The target is an acyl carrier protein from an unclassified Candidatus Epulonipiscium, and the sequence may cover only one domain. The site is a largely helical surface with an adjoining acidic loop. The binder is an antibody Fv, numbered sequentially along each chain. Structures and binding changes alike are computed, and none is measured.

Target: MTFDKVKEIISNNLNIPISKIKLKSRLLHDFNADSLDLYQIVMNIEMDFDFEIDEKDIYKIKRVQDIVFIIDDKLSTDIDKKTENF

Starting design: VH: EVQLVESGGGLVQPGGSLRLSCAASGFTFSTSNMNWVRQAPGKGLEWVSYIRTRGSETYYADSVKGRFTISRDNAKNSLYLQMNSLRAEDTAVYYCARNGAQGLTRNNKGNLAYWGQGTLVTVSS VL: DIVMTQSPLSLPVTPGEPASISCRSSQSLVAPFGINALDWYLQKPGQSPQLLIYLASNRASGVPDRFSGSGSGTDFTLKISRVEAEDVGVYYCMQHRSLTTFGQGTRLEIK

Variant 1 combines heavy-chain A101L with light-chain P32T. Ala101 grazes target Met43, while Pro32 rests against target Glu55, Ile58 and Tyr59. Engineered into the starting design, the mutations loosen predicted binding, and both are dropped. No reliable pose emerges. Leucine may crowd the interface, or CDR-L1 may need proline's rigidity.

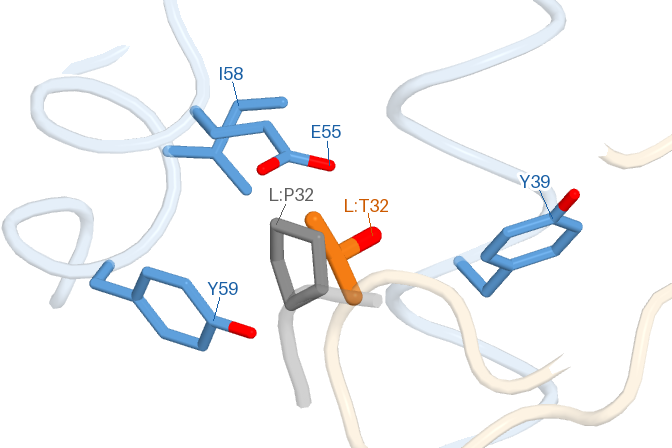
Light-chain P32T with target Tyr39, Glu55, Ile58 and Tyr59, with the old side chain gray, the new one orange and target residues blue. Each close-up shows one of several predicted models, with close polar atoms joined by dashes; some don't hold up in repeat predictions, and the text doesn't count them.

Variant 2 carries heavy-chain L104F and N111S in CDR-H3. Leu104 lies against target Asn12, and Asn111 has no lasting contact. With the binder so modified, predicted affinity holds roughly steady, and the starting design remains the running best. Neither new residue engages the target, suggesting that the Asn12 contact is dispensable.

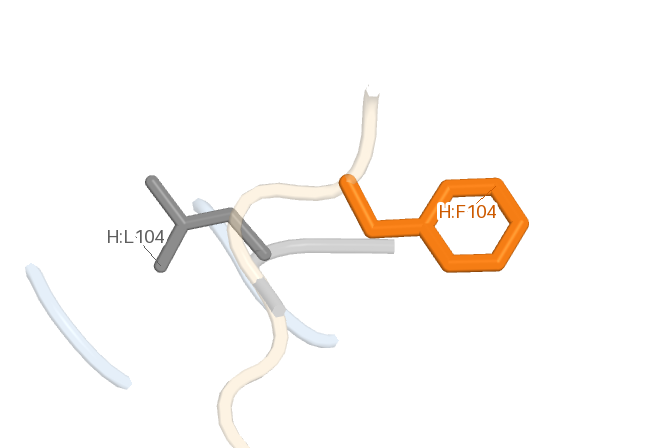
Heavy-chain L104F, with the old binder overlaid on the new pose and no target residue near enough to draw.

Variant 3 pairs heavy-chain R106D with light-chain H96Y. Arg106 has no stable contact, and His96 brushes target Tyr39. Should these mutations be adopted, the target is expected to be held more weakly, so they are set aside. The pose shifts, although Asp106 remains unengaged and Tyr96 still only brushes Tyr39. Local contacts offer no explanation, but reversing a positive charge may be unfavorable near an acidic target.

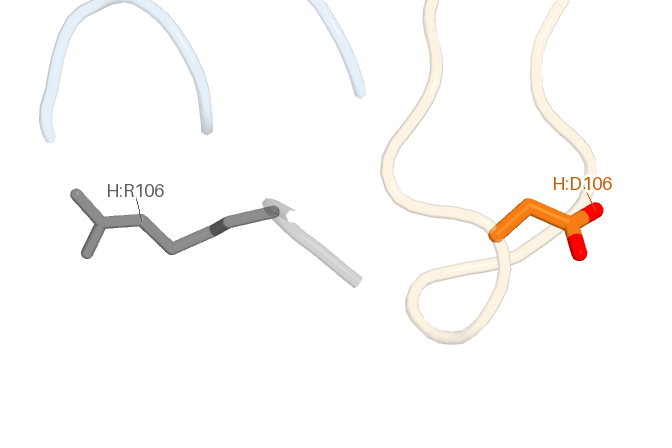
Heavy-chain R106D, with the old binder overlaid on the new pose and no target residue in drawing range.

Variant 4 introduces heavy-chain T31K and L104K. Thr31, in CDR-H1, grazes target Met47, and Leu104 meets target Asn12. Predicted affinity turns out higher, and this becomes the running best. Lys31 still only grazes Met47 and Lys104 has no lasting partner, but heavy-chain Arg52 gains packing against target Asp50 and a salt bridge to target Glu52. The added positive charge may complement the acidic surface, although neither lysine can be credited alone.

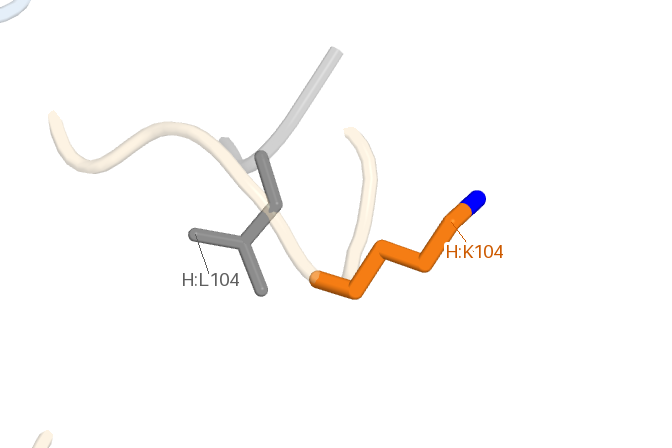
Heavy-chain L104K, with the old binder overlaid on the new pose and no target residue close enough to show.

Variant 5 combines heavy-chain S32K and R52M. Ser32 has no steady partner. Arg52, in CDR-H2, forms salt bridges with target Asp50 and Glu52, lies against Asp50 and Phe51, and hydrogen-bonds to the Phe51 backbone. The pair lowers predicted affinity sharply and is discarded. The complex cannot be placed with confidence. Methionine offers length without arginine's charge or hydrogen-bond donors, a plausible cause, though Lys32 may contribute.

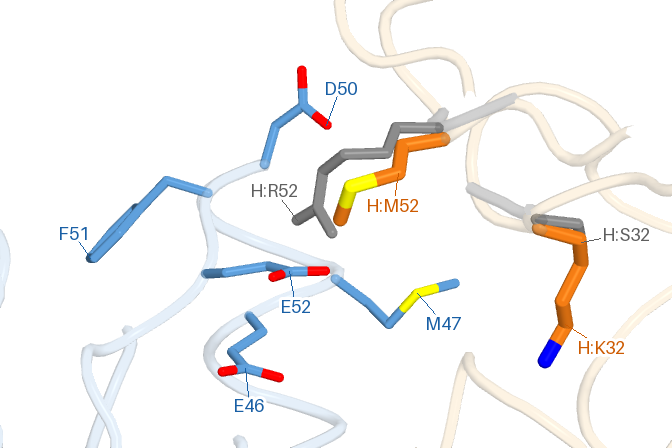
Heavy-chain R52M and S32K, overlaid on the earlier design's pose, with target Glu46, Met47, Asp50, Phe51 and Glu52.

Variant 6 pairs heavy-chain R52F with light-chain F33P. Arg52 engages the target's acidic loop. Phe33, in CDR-L1, packs against target Ser35, Leu38, Tyr39, Val42 and Ile58, and its backbone hydrogen-bonds to Ser35. Predicted affinity is severely compromised, and neither mutation is kept. Phe52 lies along target Asp50, Phe51 and Glu52 without polar bonds. Pro33 loses Val42, Ile58 and the hydrogen bond, while light-chain Ile35 loses target Leu36. Both charge pairing and hydrophobic fit appear to suffer.

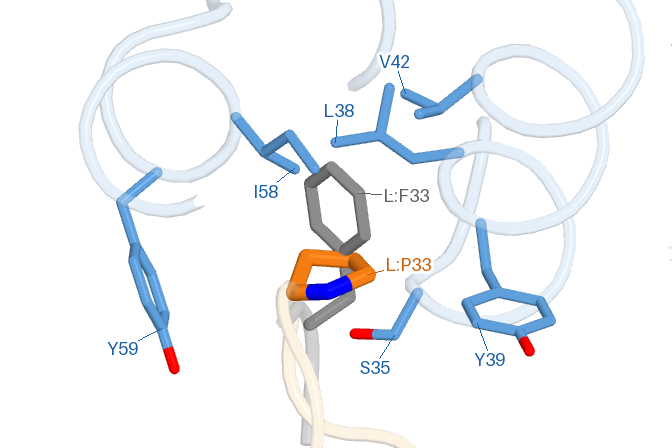
Light-chain F33P with target Ser35, Leu38, Tyr39, Val42, Ile58 and Tyr59.

Variant 7 carries heavy-chain K31I and S56L. Lys31 skims target Met47, and Ser56, in CDR-H2, hydrogen-bonds to target Asp50. Built into the running best, the mutations loosen modelled binding and are dropped. Ile31 likewise skims Met47, while Leu56 makes only glancing contact with Asp50. A carboxylate probably prefers the hydroxyl to a hydrocarbon, and losing the lysine's charge may add to the cost.

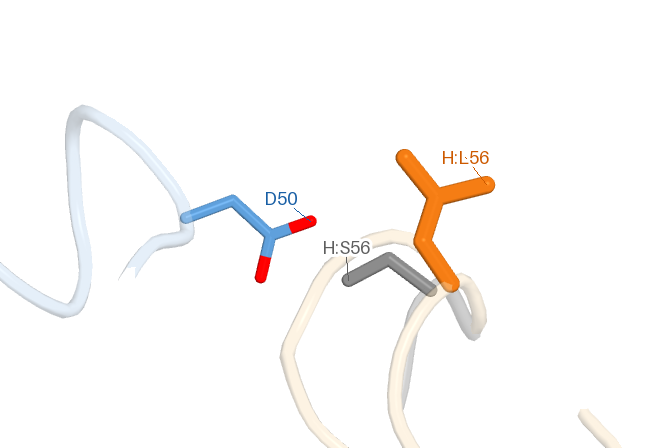
Heavy-chain S56L with target Asp50.

Variant 8 combines heavy-chain R52I with light-chain F33Q. Arg52 pairs with target Asp50 and Glu52, and Phe33 sits among target Leu38, Tyr39, Val42 and Ile58. Through these mutations predicted affinity falls steeply, leaving the running best in place. No dependable pose is found. A nonpolar residue facing acids and a polar one facing a hydrophobic patch both seem mismatched, though their effects cannot be separated.

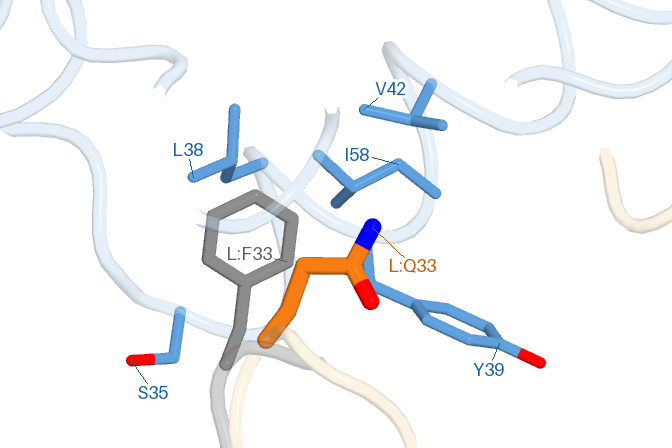
Light-chain F33Q with target Ser35, Leu38, Tyr39, Val42 and Ile58.

Variant 9 pairs heavy-chain N108K with light-chain F33P. Asn108, in CDR-H3, grazes target Met43, and Phe33 occupies the hydrophobic patch. Were both adopted, the target would be held more weakly in the prediction, so neither is retained. Lys108 packs against Met43, but Pro33 lacks the contact with target Val42 and the hydrogen bond to target Ser35. Light-chain Ile35 again loses target Leu36, and heavy-chain Arg52 loses its packing against target Asp50. The decline is milder than in variant 6, consistent with a benefit from keeping Arg52, although Lys108 also differs.

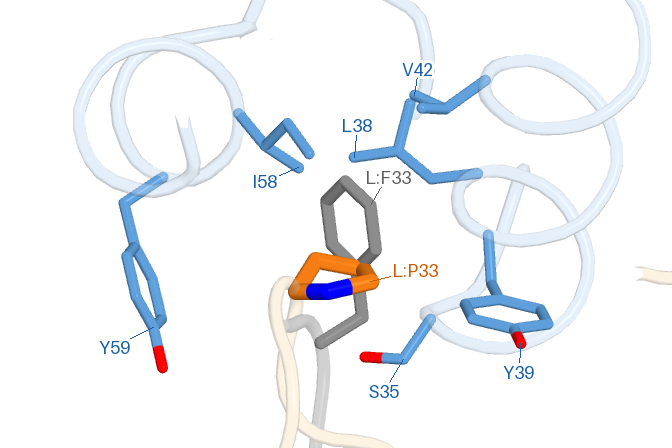
Light-chain F33P with target Ser35, Leu38, Tyr39, Val42, Ile58 and Tyr59.

Variant 10 introduces heavy-chain R54N and N107E. Arg54, in CDR-H2, lies against target Asp50 and forms a salt bridge with it, while Asn107, in CDR-H3, rests on target Met47. Computed affinity turns out far lower, and the pair is discarded. The pose is too uncertain to assign contacts. Removing a positive charge and adding a negative one plausibly both work against this acidic site.

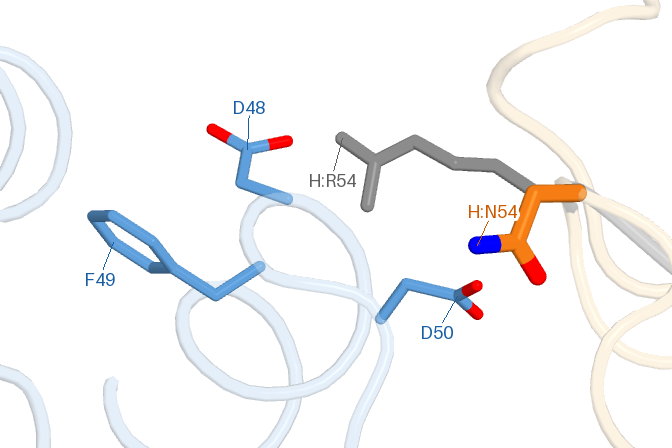
Heavy-chain R54N, overlaid on the earlier design's pose, with target Asp48, Phe49 and Asp50.

Variant 11 carries light-chain A37V alone. Ala37, in CDR-L1, makes no lasting target contact. The mutation raises predicted affinity and joins the running best. Val37 lightly touches target Tyr39. Elsewhere, heavy-chain Lys109 gains a salt bridge to target Glu46, while heavy-chain Arg54 loses its bridge to target Asp50. With so little direct contact, the small branched side chain may act by settling the surrounding loops.

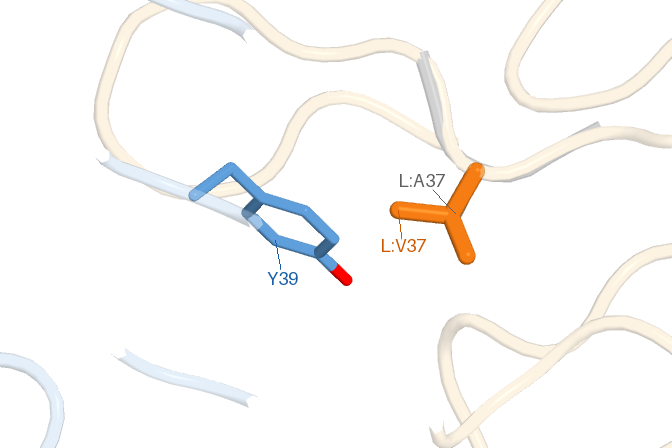
Light-chain A37V with target Tyr39.

Variant 12 carries light-chain I35K. Ile35, in CDR-L1, packs against target Ser35, Leu36 and Tyr39. Predicted affinity is heavily compromised, and isoleucine stays. Lys35 keeps the same neighbors and even adds a hydrogen bond to Ser35, so the contacts alone do not explain the loss. Placing a charge against Leu36 and Tyr39 probably costs more in desolvation than the bond repays.

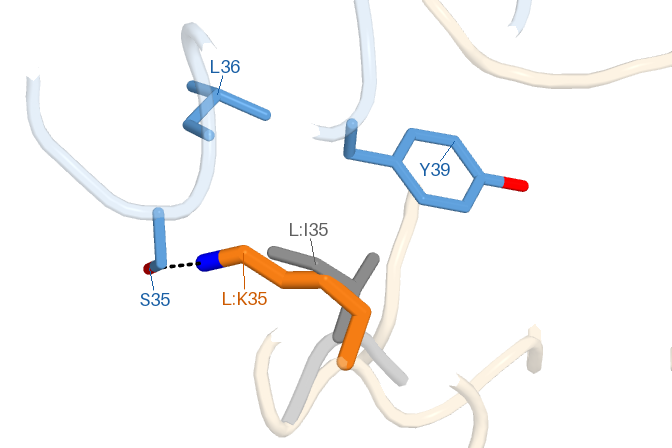
Light-chain I35K with target Ser35, Leu36 and Tyr39.

Variant 13 carries light-chain V37M. Val37 just reaches target Tyr39. Engineered into the running best, the mutation loosens predicted binding, and valine is retained. Met37 packs more fully against Tyr39, so more contact is not sufficient. Since valine outperforms both alanine and methionine, the position seems to suit modest, compact bulk.

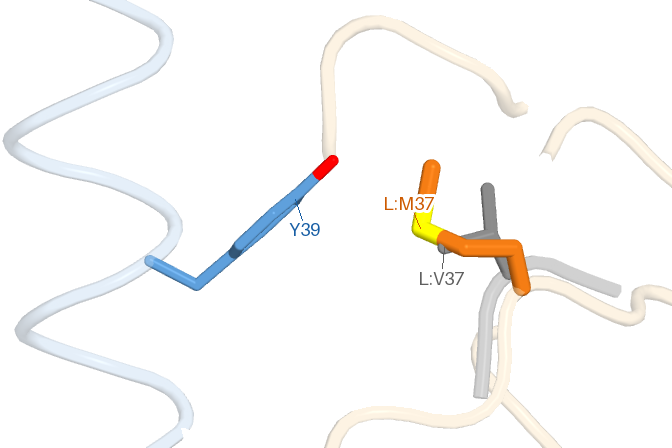
Light-chain V37M with target Tyr39.

Variant 14 pairs heavy-chain R54W with light-chain R97K. Arg54 rests on target Asp50 and hydrogen-bonds to the backbone of target Asp48. Arg97, in CDR-L3, forms a salt bridge with target Glu55. With these mutations modelled affinity falls, and both are dropped. Trp54 keeps the packing without the hydrogen bond, and Lys97 only grazes Glu55, although heavy-chain Arg52 gains a hydrogen bond to the backbone of target Glu46. Arginine's reach and broad donor group may matter at either position.

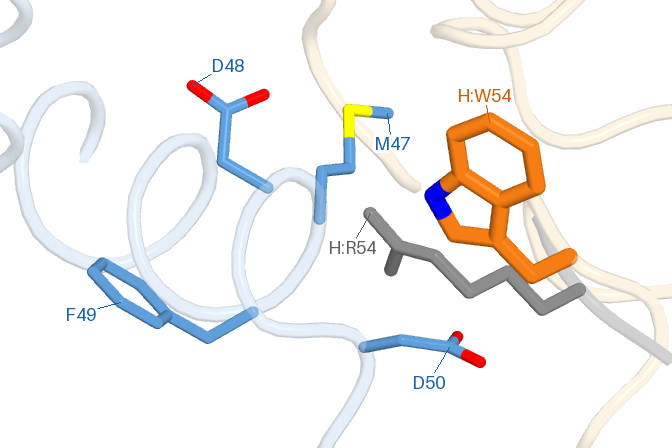
Heavy-chain R54W with target Met47, Asp48, Phe49 and Asp50.

Variant 15 combines heavy-chain N33Y and N111T. Asn33, in CDR-H1, lies against target Met47, and Asn111 has no steady partner. With both adopted, the target is predicted to be held more tightly, making this the running best. Tyr33 also packs against Met47, Thr111 remains unengaged, and heavy-chain Thr53 loses its contact with Met47. An aromatic ring may suit methionine better than an amide does, but an indirect effect of Thr111 cannot be excluded.

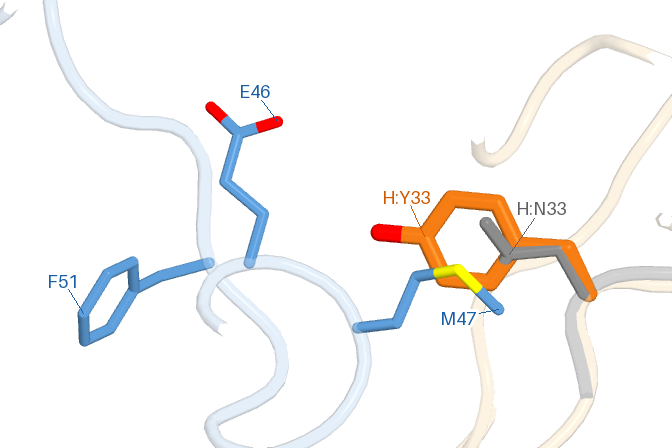
Heavy-chain N33Y with target Glu46, Met47 and Phe51.

Variant 15 is the overall best, with a confidently modelled interface and far stronger predicted binding than the starting design. It carries heavy-chain T31K, N33Y, L104K and N111T, together with light-chain A37V.

Final design: VH: EVQLVESGGGLVQPGGSLRLSCAASGFTFSKSYMNWVRQAPGKGLEWVSYIRTRGSETYYADSVKGRFTISRDNAKNSLYLQMNSLRAEDTAVYYCARNGAQGKTRNNKGTLAYWGQGTLVTVSS VL: DIVMTQSPLSLPVTPGEPASISCRSSQSLVAPFGINVLDWYLQKPGQSPQLLIYLASNRASGVPDRFSGSGSGTDFTLKISRVEAEDVGVYYCMQHRSLTTFGQGTRLEIK

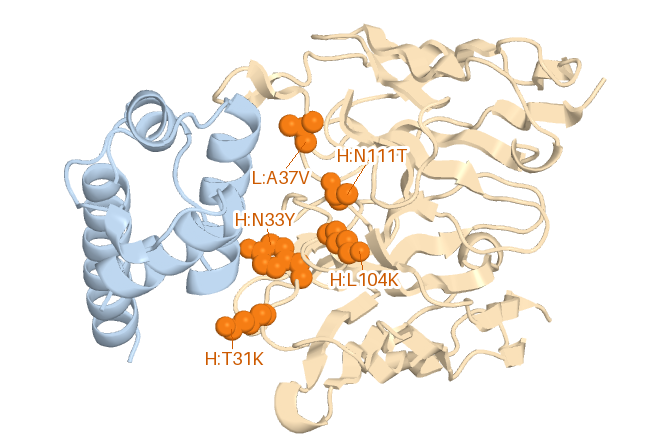
The final complex, with the target pale blue, the binder pale orange and side chains that differ from the start as orange spheres.

The predictions favor a binder that meets the target's acidic residues with positive charges and hydrogen-bond donors. In the final model, heavy-chain Arg52 pairs with target Glu52, while heavy-chain Thr53 and Ser56 hydrogen-bond to target Asp50 and Arg54 packs against it. Heavy-chain Lys109 bridges target Glu46 and Glu52, heavy-chain Arg106 reaches target Asp37 and the Asn13 backbone, and light-chain Arg97 pairs with target Glu55.

The target's hydrophobic surface favors uncharged, well-fitted side chains. Light-chain Phe33 covers target Leu38, Tyr39, Val42 and Ile58, flanked by Pro32 against target Ile58 and Tyr59 and by Ile35 against target Leu36 and Tyr39. Compact valine is preferred at light-chain position 37, and heavy-chain Tyr33 suits target Met47.

The predictions most directly disfavor lysine at light-chain position 35 and methionine at 37. Paired mutations also argue against replacing heavy-chain Arg52, Arg54 or Ser56, replacing light-chain Phe33, or adding acidic residues to CDR-H3. Added positive charge appears useful only where it stays clear of the hydrophobic patch.